Researcher: The target is the PTS system galactitol-specific EIIB component from Bacillota.

Target sequence: MKTIIVACGSGIATSTILNAKLEELLKRHGIDHRLIQCSLNELDSYLSEADLIVSSMQIMRELPVPKLLGIAYLTGIGEEELNRKIIESLLK

Starting minibinder: GPEERRQADKAYEAVILGIRRAREKNNGRPIHKDVLRFVREEMKARGASPEVRRIVERALRKLNDAEGMKRLLKALQRSETPEAFLDFLKNN

Co-folded model of the target and the binder:
Amino acid sequence: MKTIIVACGSGIATSTILNAKLEELLKRHGIDHRLIQCSLNELDSYLSEADLIVSSMQIMRELPVPKLLGIAYLTGIGEEELNRKIIESLLK
Amino acid sequence: GPEERRQADKAYEAVILGIRRAREKNNGRPIHKDVLRFVREEMKARGASPEVRRIVERALRKLNDAEGMKRLLKALQRSETPEAFLDFLKNN
Repeated sequence: MKTIIVACGSGIATSTILNAKLEELLKRHGIDHRLIQCSLNELDSYLSEADLIVSSMQIMRELPVPKLLGIAYLTGIGEEELNRKIIESLLK
Repeated sequence: GPEERRQADKAYEAVILGIRRAREKNNGRPIHKDVLRFVREEMKARGASPEVRRIVERALRKLNDAEGMKRLLKALQRSETPEAFLDFLKNN
């Protein structure tokens, strides 16, 4: 089971897009998973449970969990490269 | 404060979704030609303040070509907060 934090600082529409894109990708690859949706402020509360963070905004501080910026899903530009990075991070 | 953060969130989300709509509509054509129109619609839908609307519209008029769109997308990728993104818009 892989746990992914979906960290958003913005409204419902962007978090909905990120969750939908991740769910579809992970199902398509047969990866048993759990998505935790939280604000960027709440991120620290879930770090011990997570294998990956996908965020709507850049996170500059160092974290004990790999992090990827999800902007490509939000804009619709560069999604395939983001897909590859997510899968590679989860299968390490 | 909280209201300034909420307004910055509205600007960030409106620009993201406007870009997404432009990307979907232009199907291989340059997206910059529709970004301002869609962002304007998204700001109205979210109740962005007149001040925020003016900042965003002025910036997008200056970023109305292919190079401007690249700069806008880079700013989205580099911003850690909606406020930082709005500051980028204020300075362009």

Modeller: Every structure and outcome here is a computed prediction, with no binding measurements behind it.

Researcher: The first candidate is I16H. Binder I16, in helix 1, rests against target I71 and L74. What happens?

Modeller: It ranks far lower than the starting design, and the binder cannot be placed reliably. A polar ring probably suits this hydrophobic patch poorly.

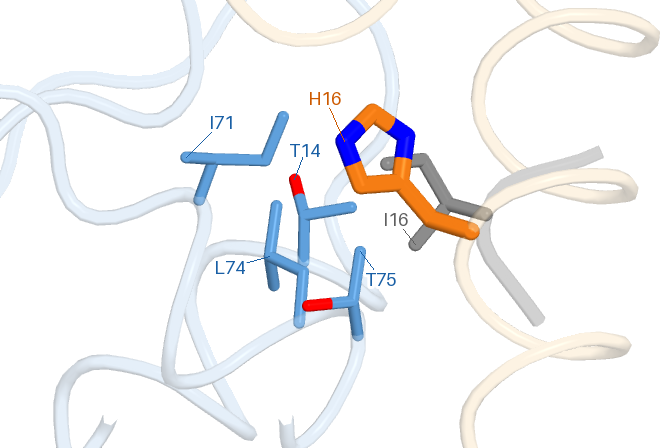
I16H, with the old side chain gray, the new one orange, and target T14, I71, L74 and T75 blue. Only one of the repeated predictions is pictured each time, with dashes for its possible hydrogen bonds; the description keeps to bonds found in a majority of the models.

Researcher: What about I19L+R20L+E80L? Binder I19 touches target T75. Binder R20 lies against target I17 and T75 and hydrogen-bonds to the Y73 and L74 backbones, while binder E80 meets target Q58 and M60.

Modeller: Predicted affinity decreases sharply. L19 has no stable contact, L20 keeps only target I17, and L80 retains its neighbours. Binder S79 also loses its backbone bond to target Q58. The weakened hold around target T75 may matter, but no mutation can be blamed individually.

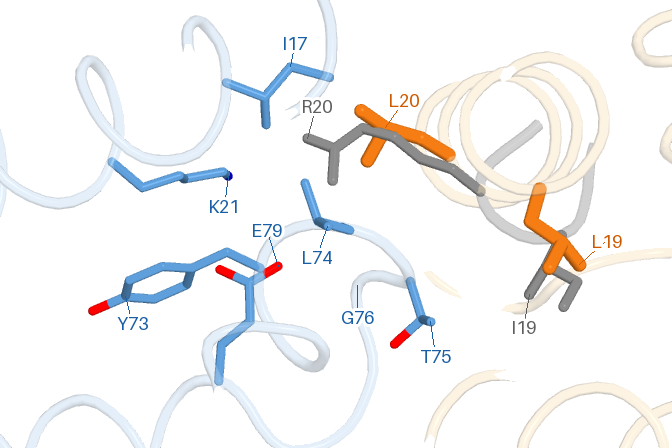
R20L and I19L near target I17, Y73, L74 and T75.

Researcher: And R20E alone? Besides making those contacts, the arginine sits near target K21, another positive charge.

Modeller: It comes out far behind, with no dependable binding pose. Any attraction to K21 is apparently outweighed: glutamate covers less hydrophobic surface and cannot donate hydrogen bonds to backbone carbonyls.

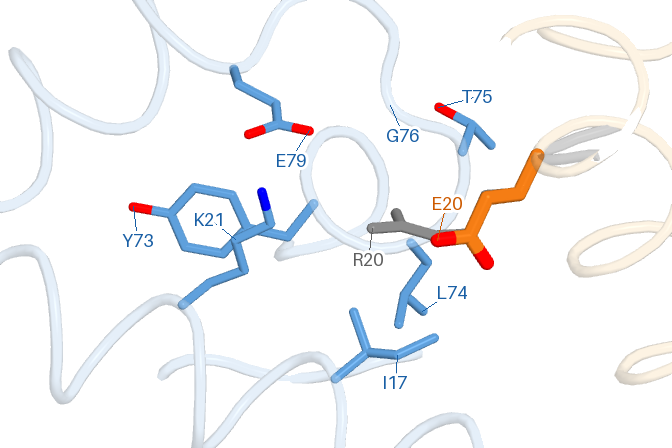
R20E laid onto the earlier pose, near target I17, K21, Y73 and E79.

Researcher: Further along helix 1, binder R23 leans on target I77. How does R23T fare?

Modeller: It ranks higher and becomes the working design. T23 keeps the I77 contact and hydrogen-bonds to the target T75 backbone, while binder P30 now reaches I77 too. A short polar side chain seems to allow a closer fit here, although some contacts go, including binder R20's bond to target L74.

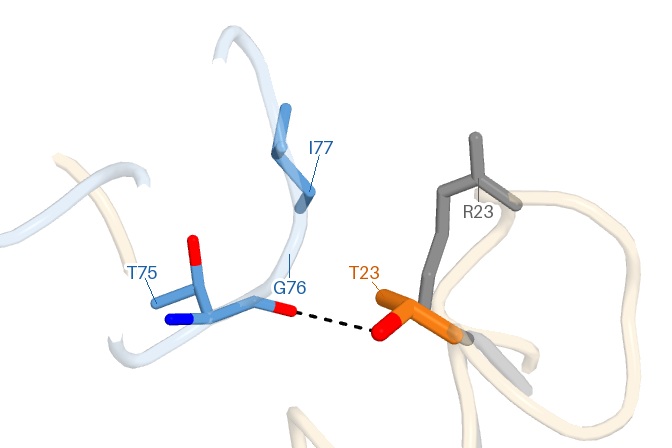
R23T beside target T75, G76 and I77.

Researcher: Does E4A matter? Binder E4, early in helix 1, has no lasting target contact.

Modeller: The ranking is essentially unchanged. Alanine makes no contact either, as expected away from the interface.

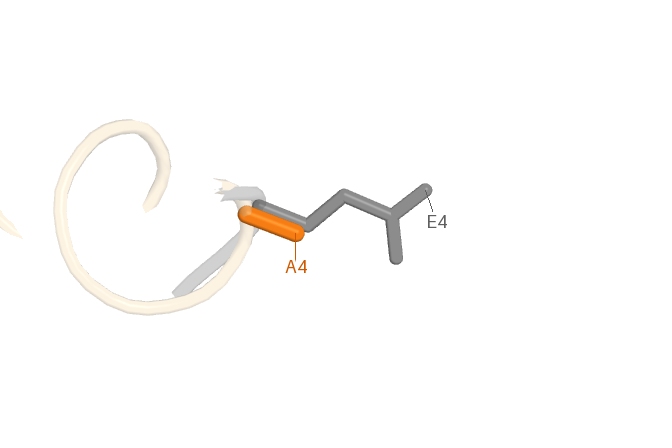
E4A, with no target residue close enough to show.

Researcher: Next is Y12N. Binder Y12 contacts target M57 and hydrogen-bonds to the S56 backbone.

Modeller: It comes out about level, so Y12 stays. Asparagine only grazes target S10 and M57, but binder E13 gains a bond to the target A13 backbone and binder I16 meets target T14, which may compensate.

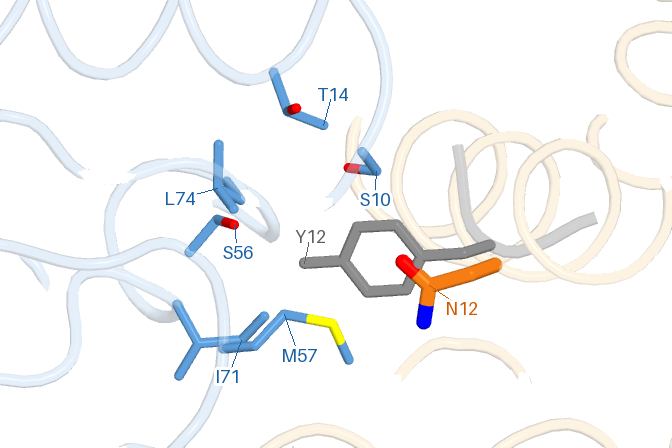
Y12N near target S10, S56 and M57.

Researcher: What of Q77V in helix 4? Binder Q77 lies across target L69 and I71, and its backbone bonds to target Q58.

Modeller: It is predicted to bind worse. V77 keeps only L69, and binder E80 loses its bond to the target M60 backbone. Valine branches close to the main chain and may disturb the geometry needed for the Q58 bond.

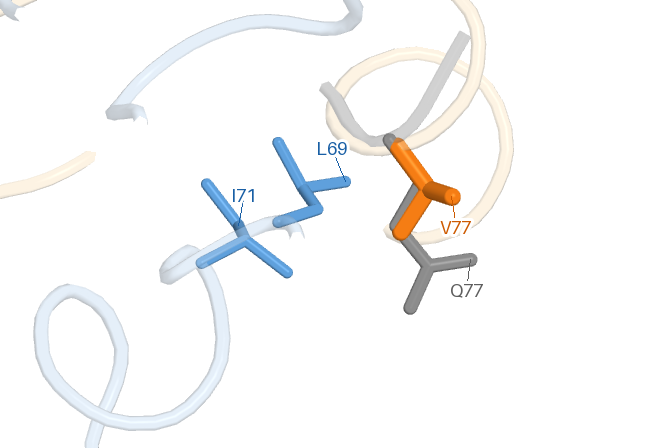
Q77V beside target L69 and I71.

Researcher: And K44E, at a helix 2 position with no persistent target contact?

Modeller: Predicted affinity hardly moves. Glutamate also stays clear of the target, and a new contact between binder E13 and target S10 brings no evident benefit.

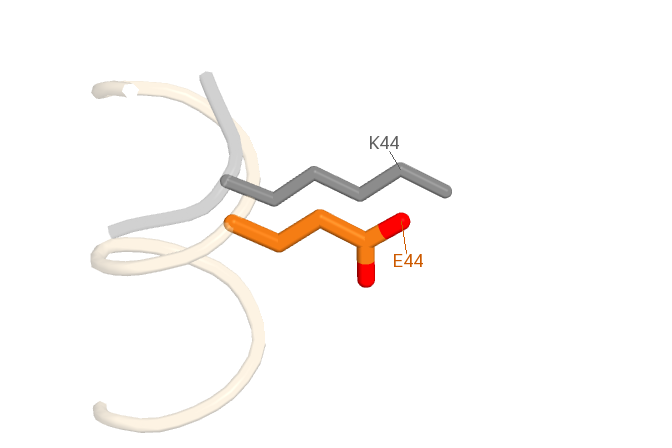
K44E, with no target residue within drawing range.

Researcher: Binder T23 bonds to the target T75 backbone and touches I77. What does T23K do?

Modeller: It ranks lower, so threonine stays. Lysine trades both contacts for packing and a backbone hydrogen bond at target G76. Like the original arginine, it may be too long to fit snugly here.

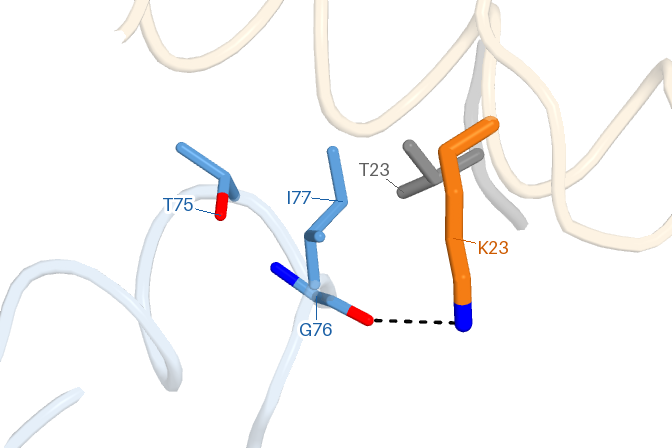
T23K beside target T75, G76 and I77.

Researcher: Consider L17F+R78K+S79A. Binder L17 brushes target A13 and I17. Binder R78 skims target Q58, with which binder S79 shares a backbone-to-backbone hydrogen bond.

Modeller: This roughly ties with the working design and is not kept. F17 settles against target A13, T14 and I17, while K78 and A79 behave like their predecessors. Binder T23 and P30 lose target I77, perhaps cancelling any gain from the ring.

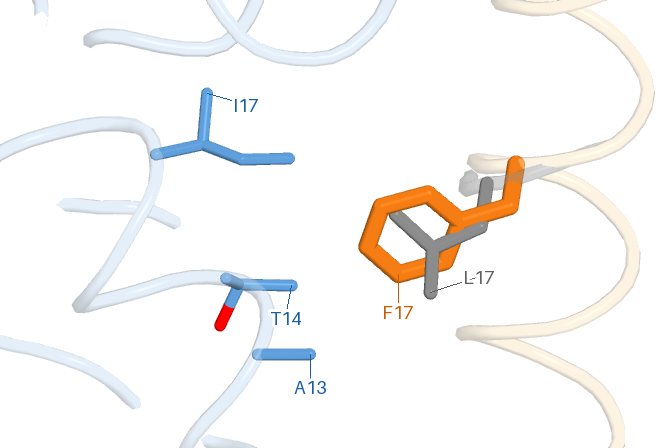
L17F near target A13, T14 and I17.

Researcher: How about D9G? Binder D9, in helix 1, lightly touches target G9 and S10.

Modeller: It ranks about the same. The glycine just reaches S10, and binder E13 gains contacts with target S10 and T14. The aspartate seems to contribute little.

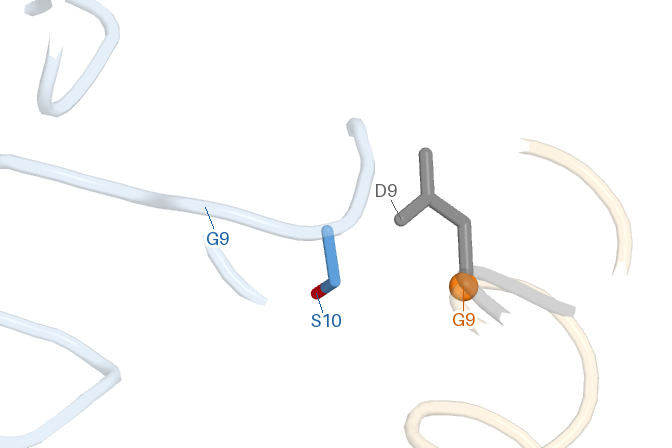
Binder D9G beside target G9 and S10.

Researcher: Then R20E+R78L+E80V? Binder R20 now covers target I17, L74 and T75 and bonds to the Y73 backbone. Binder R78 grazes target Q58, and binder E80 contacts target Q58 and M60.

Modeller: It is predicted to bind far worse, and no trustworthy pose emerges. R20E was similarly damaging alone, making it the likely cause, though the other mutations may contribute.

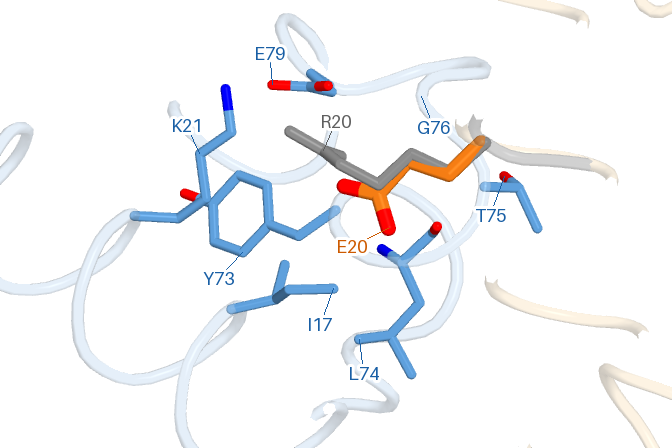
R20E overlaid on the earlier pose, near target I17, K21, L74 and T75.

Researcher: D9N+R20Y+S79V replaces that same arginine, along with binder D9 near target S10 and binder S79 at target Q58. What follows?

Modeller: There is little change in rank, and the working design stays. Y20 lies on target I17 and L74 without the Y73 bond, N9 bonds to the target S10 backbone, and V79 keeps the Q58 bond. A large aromatic residue may partly substitute for arginine, though the gains around S10 could mask a cost.

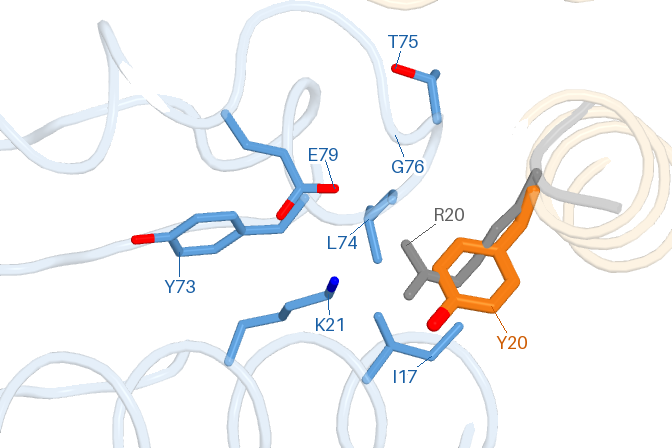
R20Y near target I17, K21, Y73 and L74.

Researcher: What about Y12L+G28Y+Q77L? Binder Y12 meets target S56 and M57, binder G28 sits in a loop brushing target I77, and binder Q77 engages target Q58, L69 and I71.

Modeller: It falls far behind in the prediction. Without a reliable pose, contacts cannot explain why. Replacing a loop glycine with a bulky ring might strain the binder, but that mutation is not isolated.

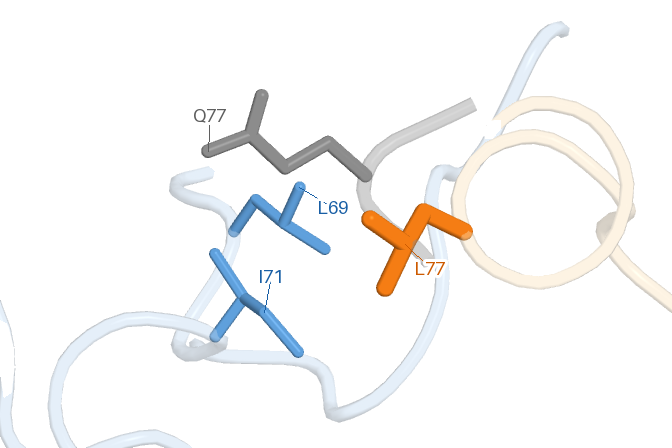
Q77L beside target L69 and I71.

Researcher: Binder L73, in helix 4, presses on target I77. How does L73V do?

Modeller: Predicted affinity decreases. The shorter valine scarcely reaches I77, binder T23 and P30 lose it too, and binder L76 loses target I71. That wider loosening may be the cost.

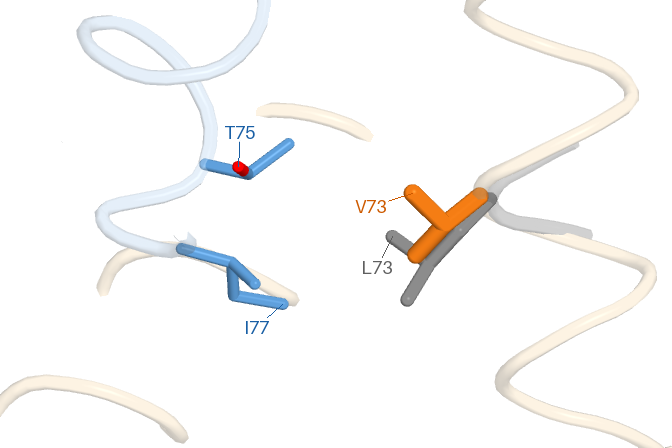
L73V near target T75 and I77.

Researcher: And I16V+G28N+L73V? Binder I16 touches target L74, while binder G28 and L73 border target I77.

Modeller: It finishes about even with the working design and is not adopted. V16 keeps L74, N28 skims target G76 and I77, and V73 again hardly reaches I77. This time the surrounding contacts survive, suggesting that the cost of L73V depends on context.

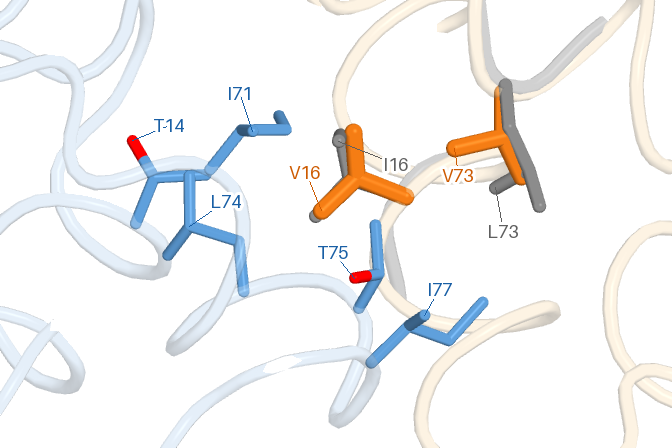
I16V and L73V near target I71, L74, T75 and I77.

Researcher: Next comes L17F+Q77E+S79A. Binder L17 is at the edge of target A13 and I17, binder Q77 covers target L69 and I71, and both Q77 and S79 bond to target Q58.

Modeller: Predicted binding is much the same. F17 adds packing on target A13, T14 and I17, and both Q58 bonds persist, but E77 loses I71. Gains and losses may balance.

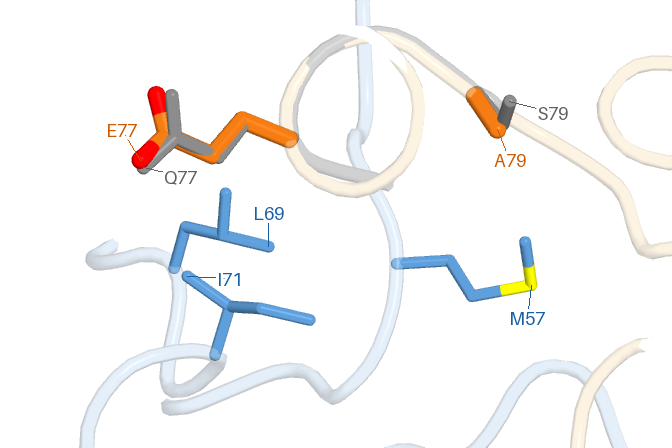
Q77E and S79A near target M57, L69 and I71.

Researcher: What about E24K+Q77K+S79A? Binder E24, in helix 1, has no stable target contact, and Q77 and S79 start with the contacts just described.

Modeller: It comes out ahead and becomes the working design. K77 keeps target L69 and I71, both Q58 bonds remain, and K24 still makes no lasting contact. Binder T23 gains target G76 and binder P82 gains target S10, while binder E80 loses its bond to target M60. Lysine's long hydrocarbon stem may suit the hydrophobic patch, and the added positive charge might help, but credit cannot go to any one mutation.

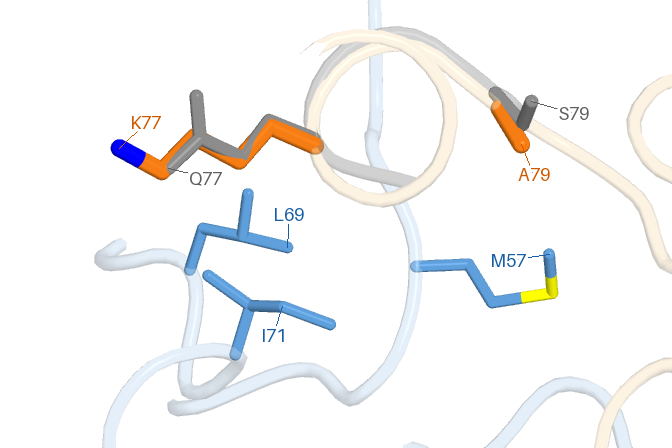
Q77K and S79A near target M57, L69 and I71.

Researcher: And R78K alone, where the binder's arginine only brushes target Q58?

Modeller: It ranks about level, so R78 stays. Lysine touches Q58 just as lightly, consistent with a peripheral position.

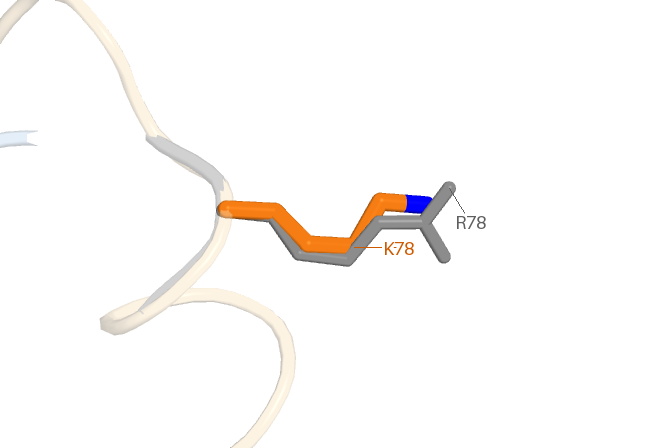
R78K, with no target residue near enough to draw.

Researcher: Which design is best overall?

Modeller: The one carrying R23T+E24K+Q77K+S79A. It ranks far higher than the start, and its interface is predicted with confidence.

Final sequence: GPEERRQADKAYEAVILGIRRATKKNNGRPIHKDVLRFVREEMKARGASPEVRRIVERALRKLNDAEGMKRLLKALKRAETPEAFLDFLKNN

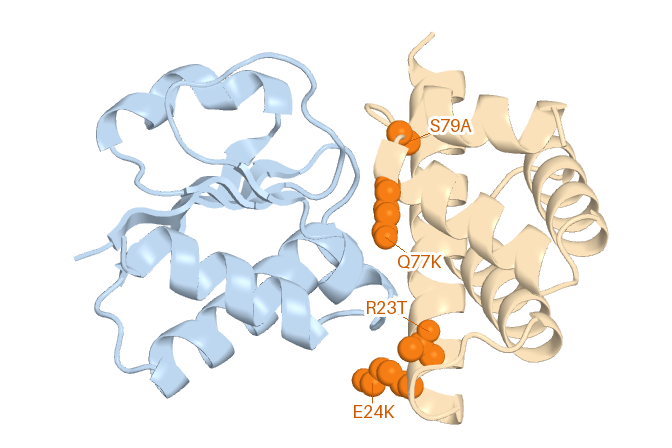
The final complex, with the target pale blue, the binder pale orange and the mutated side chains as orange spheres.

Researcher: What does this target want from a binder?

Modeller: The predictions favor hydrophobic coverage of target I17, L69, I71, L74 and I77, supported by hydrogen bonds to the target backbone. On binder helix 1, that means an aliphatic residue at 16, I19 against target T75, a large side chain at 20 (arginine, or possibly tyrosine), and a short hydrogen-bond donor, threonine, at 23. Binder Y12, E13 and P82 cover the area around target S10, though position 12 also tolerates asparagine.

On helix 4, they favor leucines at 73 and 76 and a long side chain such as lysine or glutamine at 77, with the backbones of 77 and 79 bonded to target Q58. Binder positions 4, 9, 44 and 78 appear tolerant. The predictions argue against histidine at 16, glutamate at 20 despite the nearby target lysine, long basic residues at 23, valine at 77, and shortening 73 to valine on its own.